Student: The target is a DUF5615 domain-containing protein.

Target sequence: MKFLVDAQLPRNVALILQSAGYDTIHTKDLPNRNATTDEEINTISIQESRIVISKDSDFFDSFIISQQPYKLLQVTTGNIKNTELEAIFIKNLPQLIELFQQYSVIEMSRDTIIVHQ

Starting nanobody, numbered sequentially along the chain: DVQLVESGGGLVQAGGSLRLSCAASGFTFSNDFMYWGRQAPGKGREWVSGISRSGSVAAYASSVKGRFTISRDNAKNTLYLQMNNLKPEDTALYYCARVPLRDNTISLDFEDHWGQGTQVTVSS

Structure prediction before any mutation:
């Protein structure tokens, strides 16, 4: 199971997934770094079977319209401290990993996990 | 009716070990994600560890990572917490909780049910 973490999320989110044993890249690891386009992210996601993790609702719309990215974790926690966001990821990792074996689009807020598809 | 019964707590010296058990009944145990939480006197409830339905994925609070191990036996409807290298700050009432997926939603701030807990007291 592989991930691609969007530039709007802290690099430590990618490090959490890496230390849990999942092949994870952050957009800063890509040639265009923070200028990486949504189309470029979707292309990498499909080609490498990477679950995109993003706060950007455009990926949710893209999935509905064109089935890109490969899979999506939509983060809707709002503006919270990076340490608080990282704790939410750690706490919910068992649920997220197991649900992505069956589902393609999952939303995570501070209070809920919602399975869309 | 849903029941969660914790056991295995006690008084232990710092550096010691305990193994907690949570016996589950009244629901399909293998369908639920499970947590361990704890509550120290005069403090709010703290998430300690969580485990996937299959038991293949676990996560830990930073304060216990590397010392505690969560596991489950779905055939015995039992959740476990192995606690090693215990510290006085681990002193708390420990409880298990179920985290069901209902209507495509998991509520992260409300465990649907938790047990009465088992007391762990770590002396210095």
């Amino acid at each position: 199971m592989k991930f691609l973490v969007d530039a709007q999320l802290p690099r430590n989110v990618a490090l959490i997934l890496q230390s849990a044993g999942y092949d994870t890249i952050h957009t800063k690891d890509l040639p265009n770094r923070n200028a990486t386009t949504d189309e470029e992210i979707n292309t990498i996601s499909i080609q490498e079977s990477r679950i995109v993790i993003s706060k950007d609702s455009d990926f949710f719309d893209s999935f509905i319209i064109s089935q890109q990215p490969y899979k999506l974790l939509q983060v809707t926690t709002g503006n919270i401290k990076n340490t608080e966001l990282e704790a939410i990821f750690i706490k919910n990792l068992p649920q997220l990993i197991e649900l992505f074996q069956q589902y393609s689009v999952i939303e995570m807020s501070r209070d809920t996990i919602i399975v869309h598809q | 009716d849903v029941q969660l019964v914790e056991s295995g707590g006690g008084l232990v010296q710092a550096g010691g070990s305990l193994r907690l058990s949570c016996a589950a009944s009244g629901f399909t145990f293998s369908n639920d994600f499970m947590y361990w939480g704890r509550q120290a006197p005069g403090k709010g409830r703290e998430w300690v560890s969580g485990i996937s339905r299959s038991g293949s994925v676990a996560a830990y609070a930073s304060s216990v990572k590397g010392r505690f191990t969560i596991s489950r036996d779905n055939a015995k409807n039992t959740l476990y917490l192995q606690m090693n290298n215990l510290k006085p700050e681990d002193t708390a009432l420990y409880y298990c909780a179920r985290v069901p997926l209902r209507d495509n939603t998991i509520s992260l701030d409300f465990e649907d049910h938790w047990g009465q807990g088992t007391q762990v007291t770590v002396s210095s």

Tutor: All structures and binding outcomes here are computed predictions, not measurements.

Student: Could V to D at position 57 and L to K at position 108 boost the nanobody's binding?

Tutor: No, predicted binding falls sharply, and the starting design remains our reference, the best so far. Binder V57 originally rests against target P94 and I97, and binder L108 against target N92, D111, T112 and I113. The mutant cannot be placed reliably. Putting charges into these largely nonpolar contacts is a plausible cause.

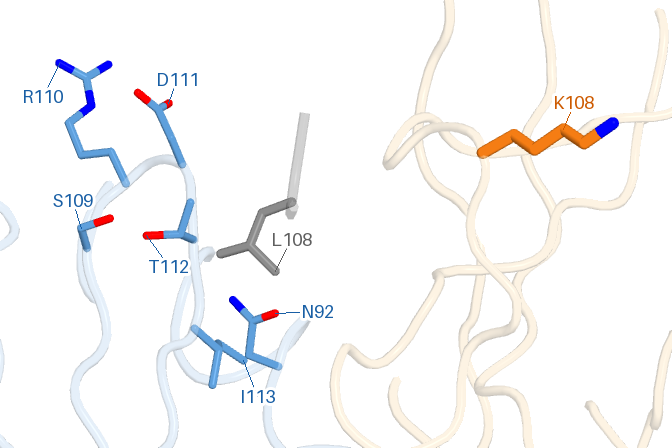
L to K at position 108, overlaid on the reference pose, with the old side chain gray, the new one orange, and target residues including N92, D111 and I113 blue. The close-ups each come from a single predicted structure, whose polar contacts are dashed; the text goes by what most predictions agree on, which may be fewer bonds.

Student: Is binding worse or better with F to Y at position 33 and S to R at position 54?

Tutor: Much worse, by prediction. In the reference, binder F33 lies against target Q95, E98 and L99, while binder S54 hydrogen-bonds to target E98. Arginine might seem suited to that glutamate, but no dependable pose emerges to show what either replacement does.

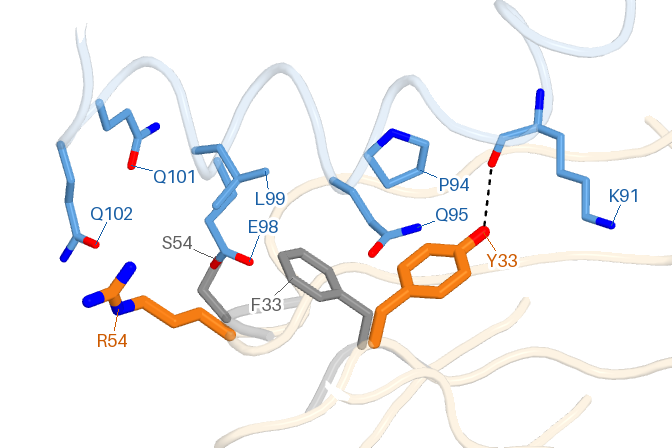
F to Y at position 33 and S to R at position 54, with target Q95, E98 and L99.

Student: Do G to E at position 50 and S to T at position 54 make the association less stable?

Tutor: Yes, the modelled association is far less stable. Binder T54 keeps the hydrogen bonds to target E98. Binder E50 bonds to target Q95, where glycine only grazed target P94. However, binder Y35 loses target K91 and Q95, and binder A59 loses target I90. The new bond may come at its neighbours' expense.

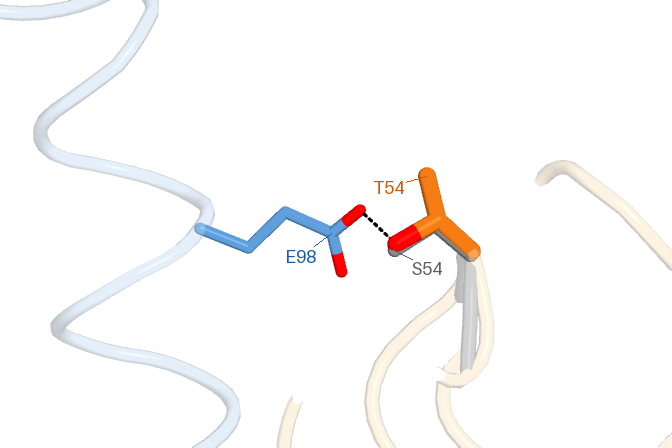
S to T at position 54, with target E98.

Student: What is expected from Y to R at position 35, S to F at position 52 and S to T at position 54?

Tutor: Binding is expected to be severely impaired relative to the reference. There, binder Y35 contacts target K91 and Q95, binder S52 fits against target P94 and E98, and binder S54 bonds to that glutamate. Crowding at position 52 is one possibility, but the mutant's placement is too uncertain to tell.

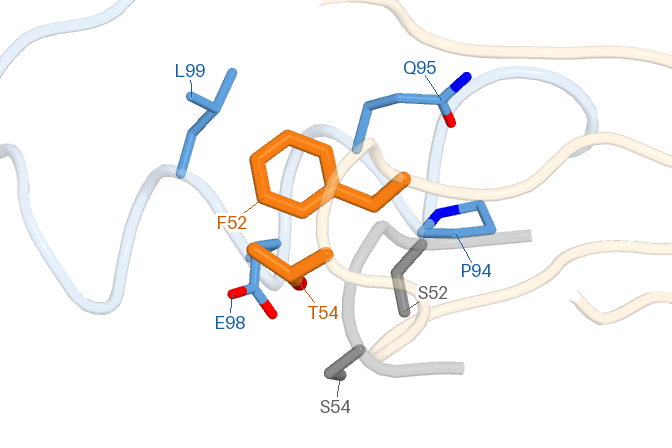
S to F at position 52 and S to T at position 54, with target P94 and E98.

Student: Are L to F at position 101 and S to N at position 107 a gain or a loss?

Tutor: A predicted gain, and this mutant becomes the reference. In the binder's CDR3 loop, L101 only brushed target L99 and V115, whereas F101 presses against both and target Y103. Binder I106 also gains packing against target I113. Binder N107, like the serine, hardly reaches target D111. The ring plausibly fills a hydrophobic patch better, though neither replacement is tested alone.

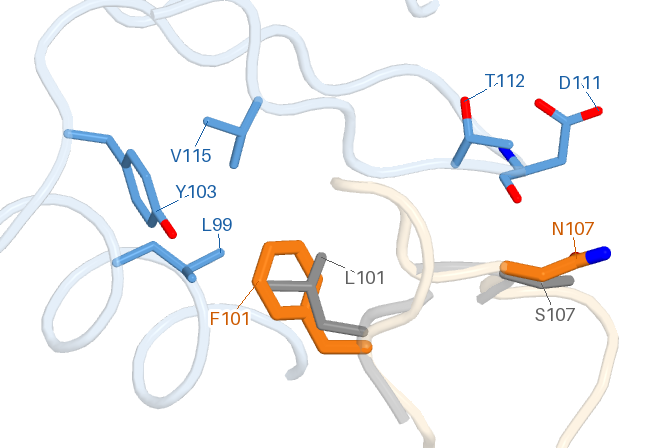
L to F at position 101 and S to N at position 107, with target L99, Y103, D111 and V115.

Student: Briefly: F to S at position 33, N to Y at position 104, and binding?

Tutor: Greatly impaired in the prediction. In the reference, binder F33 covers target Q95 and E98, and binder N104 pairs backbones with target V115. The mutant has no trustworthy pose, so its contacts cannot explain the drop.

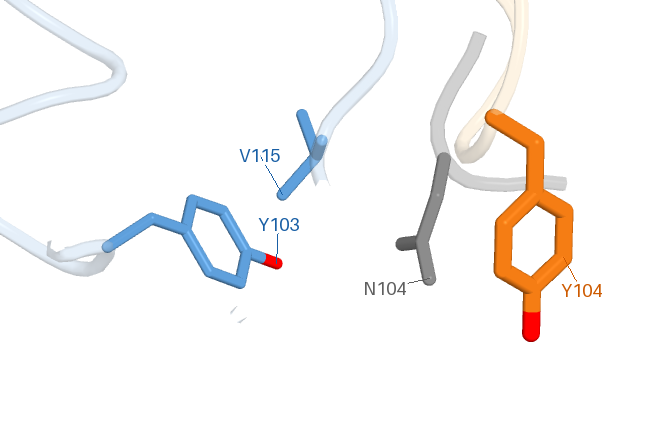
N to Y at position 104, with target Y103 and V115.

Student: Could S to H at position 52, R to H at position 53 and V to F at position 57 strengthen binding?

Tutor: No, computed binding drops steeply. These binder CDR2 residues originally sit against target P94, I97 and E98, with the arginine forming a salt bridge to the glutamate. No convincing complex results. Mostly neutral histidine would replace that charge poorly, and larger side chains at 52 and 57 may crowd the target helix.

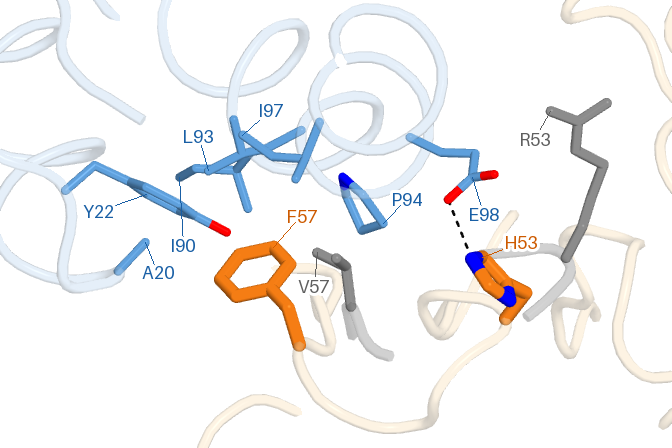
V to F at position 57 and R to H at position 53, with target P94, I97 and E98.

Student: Is binding better or worse with S to H at position 54, V to N at position 99 and I to F at position 106?

Tutor: Far worse, as modelled. Binder H54 loses serine's hydrogen bonds to target E98, and binder Y35 loses its packing against target K91. Binder position 99 only skims target Q95 either way. Binder F106 keeps isoleucine's contacts and adds target L99, which apparently cannot offset the losses.

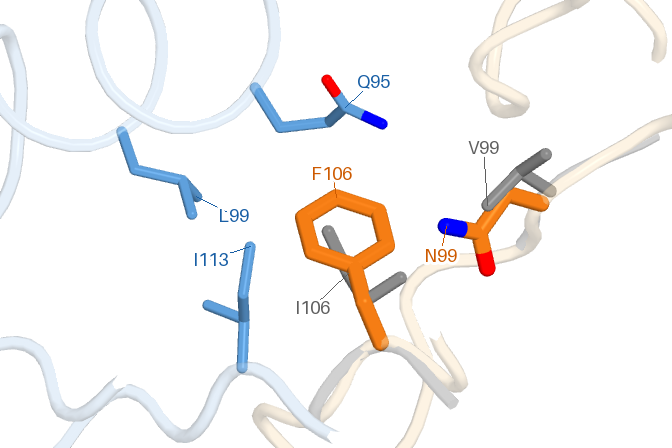
I to F at position 106 and V to N at position 99, with target Q95, L99 and I113.

Student: Do R to E at position 53 and V to I at position 57 destabilize the association?

Tutor: Yes, predicted stability falls greatly. Binder I57 keeps valine's contacts with target P94 and I97. Binder E53 hydrogen-bonds to target Q95, but the salt bridge to target E98 gives way to two neighbouring negative charges. That repulsion is the likelier cause.

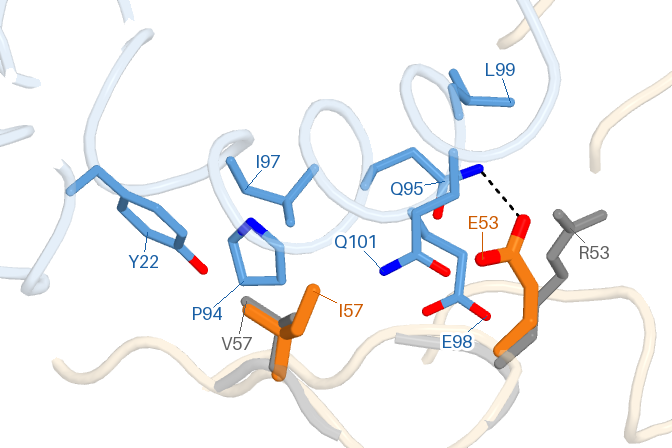
V to I at position 57 and R to E at position 53, with target P94, Q95, I97 and E98.

Student: Give the expected outcome of I to D at position 106 and L to S at position 108.

Tutor: Expected binding is far below the reference. Binder I106 and L108 pack against the target and pair backbones with its I113 and D111, respectively. Neither replacement holds a lasting contact, and the pose shifts. This suggests that hydrophobic side chains help anchor the backbone pairing.

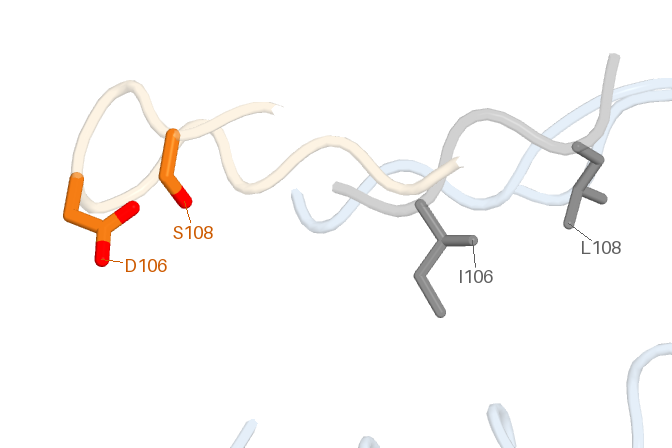
L to S at position 108 and I to D at position 106, with the reference binder overlaid on the mutant's pose.

Student: Are N to Y at position 104 and E to D at position 111 a gain or a loss?

Tutor: Seemingly a wash in the predictions, so the reference stays. Binder Y104 keeps asparagine's contacts with target V115 and adds target Y103. Binder position 111 gives up a faint touch on target K91, and binder Y35 loses target K91 and Q95. These changes may cancel.

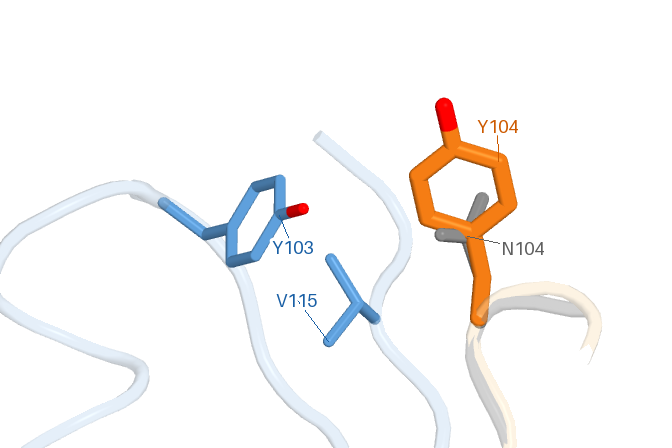
N to Y at position 104, with target Y103 and V115.

Student: In short: N to D at position 107, F to W at position 110, and binding?

Tutor: No appreciable predicted effect, and neither is kept. Binder position 107 still only grazes target D111, and neither ring at binder position 110 makes steady contact.

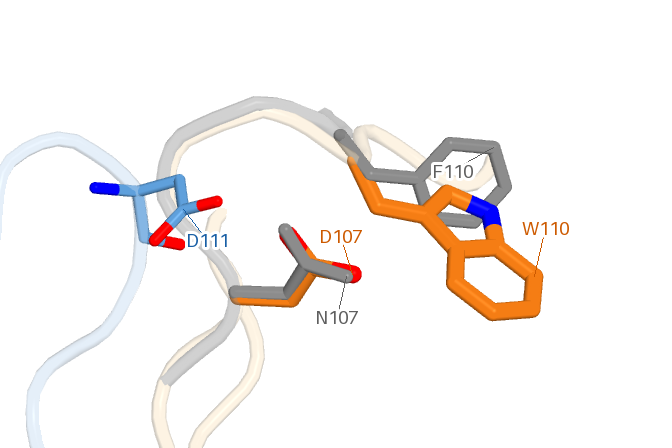
N to D at position 107 and F to W at position 110, with target D111.

Student: Could S to H at position 52 and N to Y at position 104 boost binding?

Tutor: No, modelled binding is much weaker, with no reliable pose. In the reference, binder S52 nestles against target P94 and E98, and binder N104 against target V115. Since the tyrosine is tolerated alongside E to D at position 111, suspicion falls on histidine's bulk beside the helix.

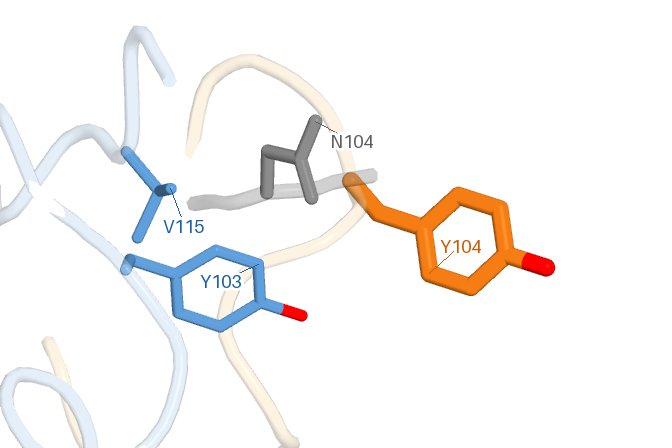
N to Y at position 104, overlaid on the reference pose, with target Y103 and V115.

Student: Is binding worse or better with S to G at position 52, R to W at position 53 and D to N at position 109?

Tutor: Better, by prediction, making this the reference. Binder G52 touches the helix more lightly than serine. Binder W53 gives up the salt bridge but hydrogen-bonds to target E98 and lies against it and target L99. Binder N109 hydrogen-bonds to target D111, where aspartate placed like charges together. Broader packing and relieved repulsion may both contribute.

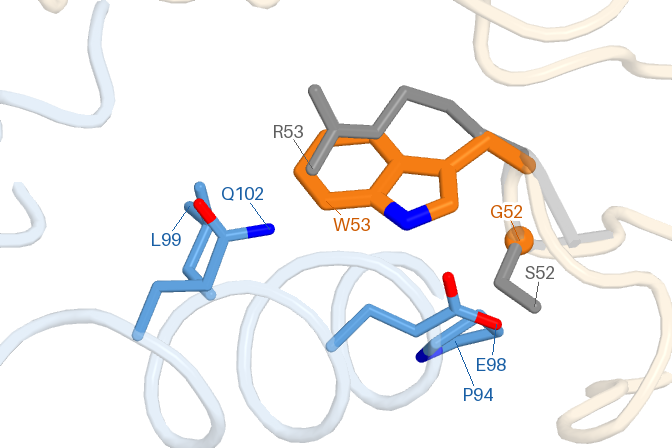
R to W at position 53 and S to G at position 52, with target P94, E98 and L99.

Student: On this reference, do F to S at position 33 and N to Y at position 104 make the association less stable?

Tutor: No, it is predicted to become more stable, and both are kept. Binder S33 still contacts target Q95, now joined by binder V99. Binder Y104 retains target V115 and adds target Y103, although binder Y35 loses target K91 and Q95. The same pair fares badly on the earlier reference. Perhaps binder W53 now supplies helix packing that makes its F33 dispensable.

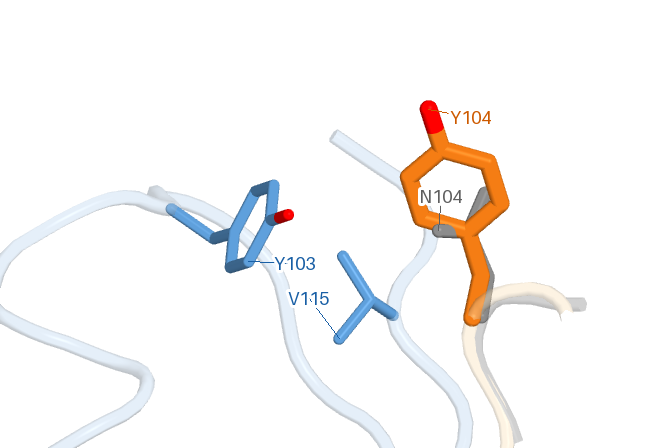
N to Y at position 104, with target Y103 and V115.

Student: Which design is best overall?

Tutor: That last mutant, with a confidently modelled interface and far better predicted binding than the start.

Its sequence: DVQLVESGGGLVQAGGSLRLSCAASGFTFSNDSMYWGRQAPGKGREWVSGIGWSGSVAAYASSVKGRFTISRDNAKNTLYLQMNNLKPEDTALYYCARVPFRDYTINLNFEDHWGQGTQVTVSS

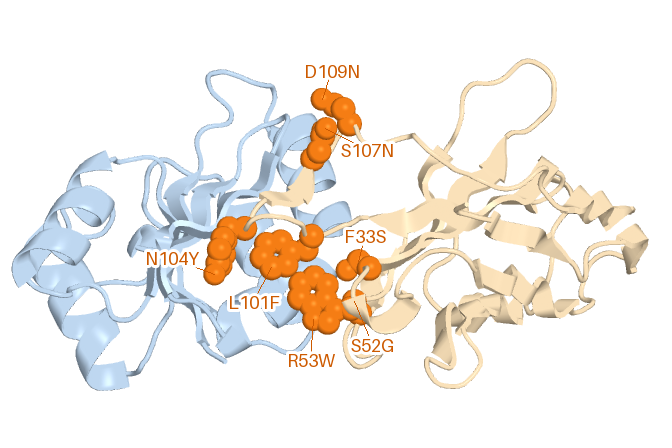
The final complex, with the target pale blue, the binder pale orange, and side chains differing from the start as orange spheres.

Student: What does this target want from a binder?

Tutor: The predictions favor covering two surfaces, though the combined replacements leave individual roles inferred. Along the target's helical stretch from I90 to L99, they favor nonpolar packing from binder W47, V57 and A59, tryptophan at 53, a small residue at 52, and serine at 54 bonding to target E98. Serine at binder position 33 is favored only with the replacements at 52, 53 and 109 present.

Along target D111 to V115, they favor backbone pairing through binder positions 104, 106 and 108, with hydrophobic side chains at the latter two. Aromatic binder residues at 101 and 104 cover target Y103 and V115, and neutral binder N109 suits target D111.

They disfavor acidic residues close against target E98 or D111, bulk at binder position 52, replacing binder S54, and charged or polar substitutes for binder V57, I106 and L108.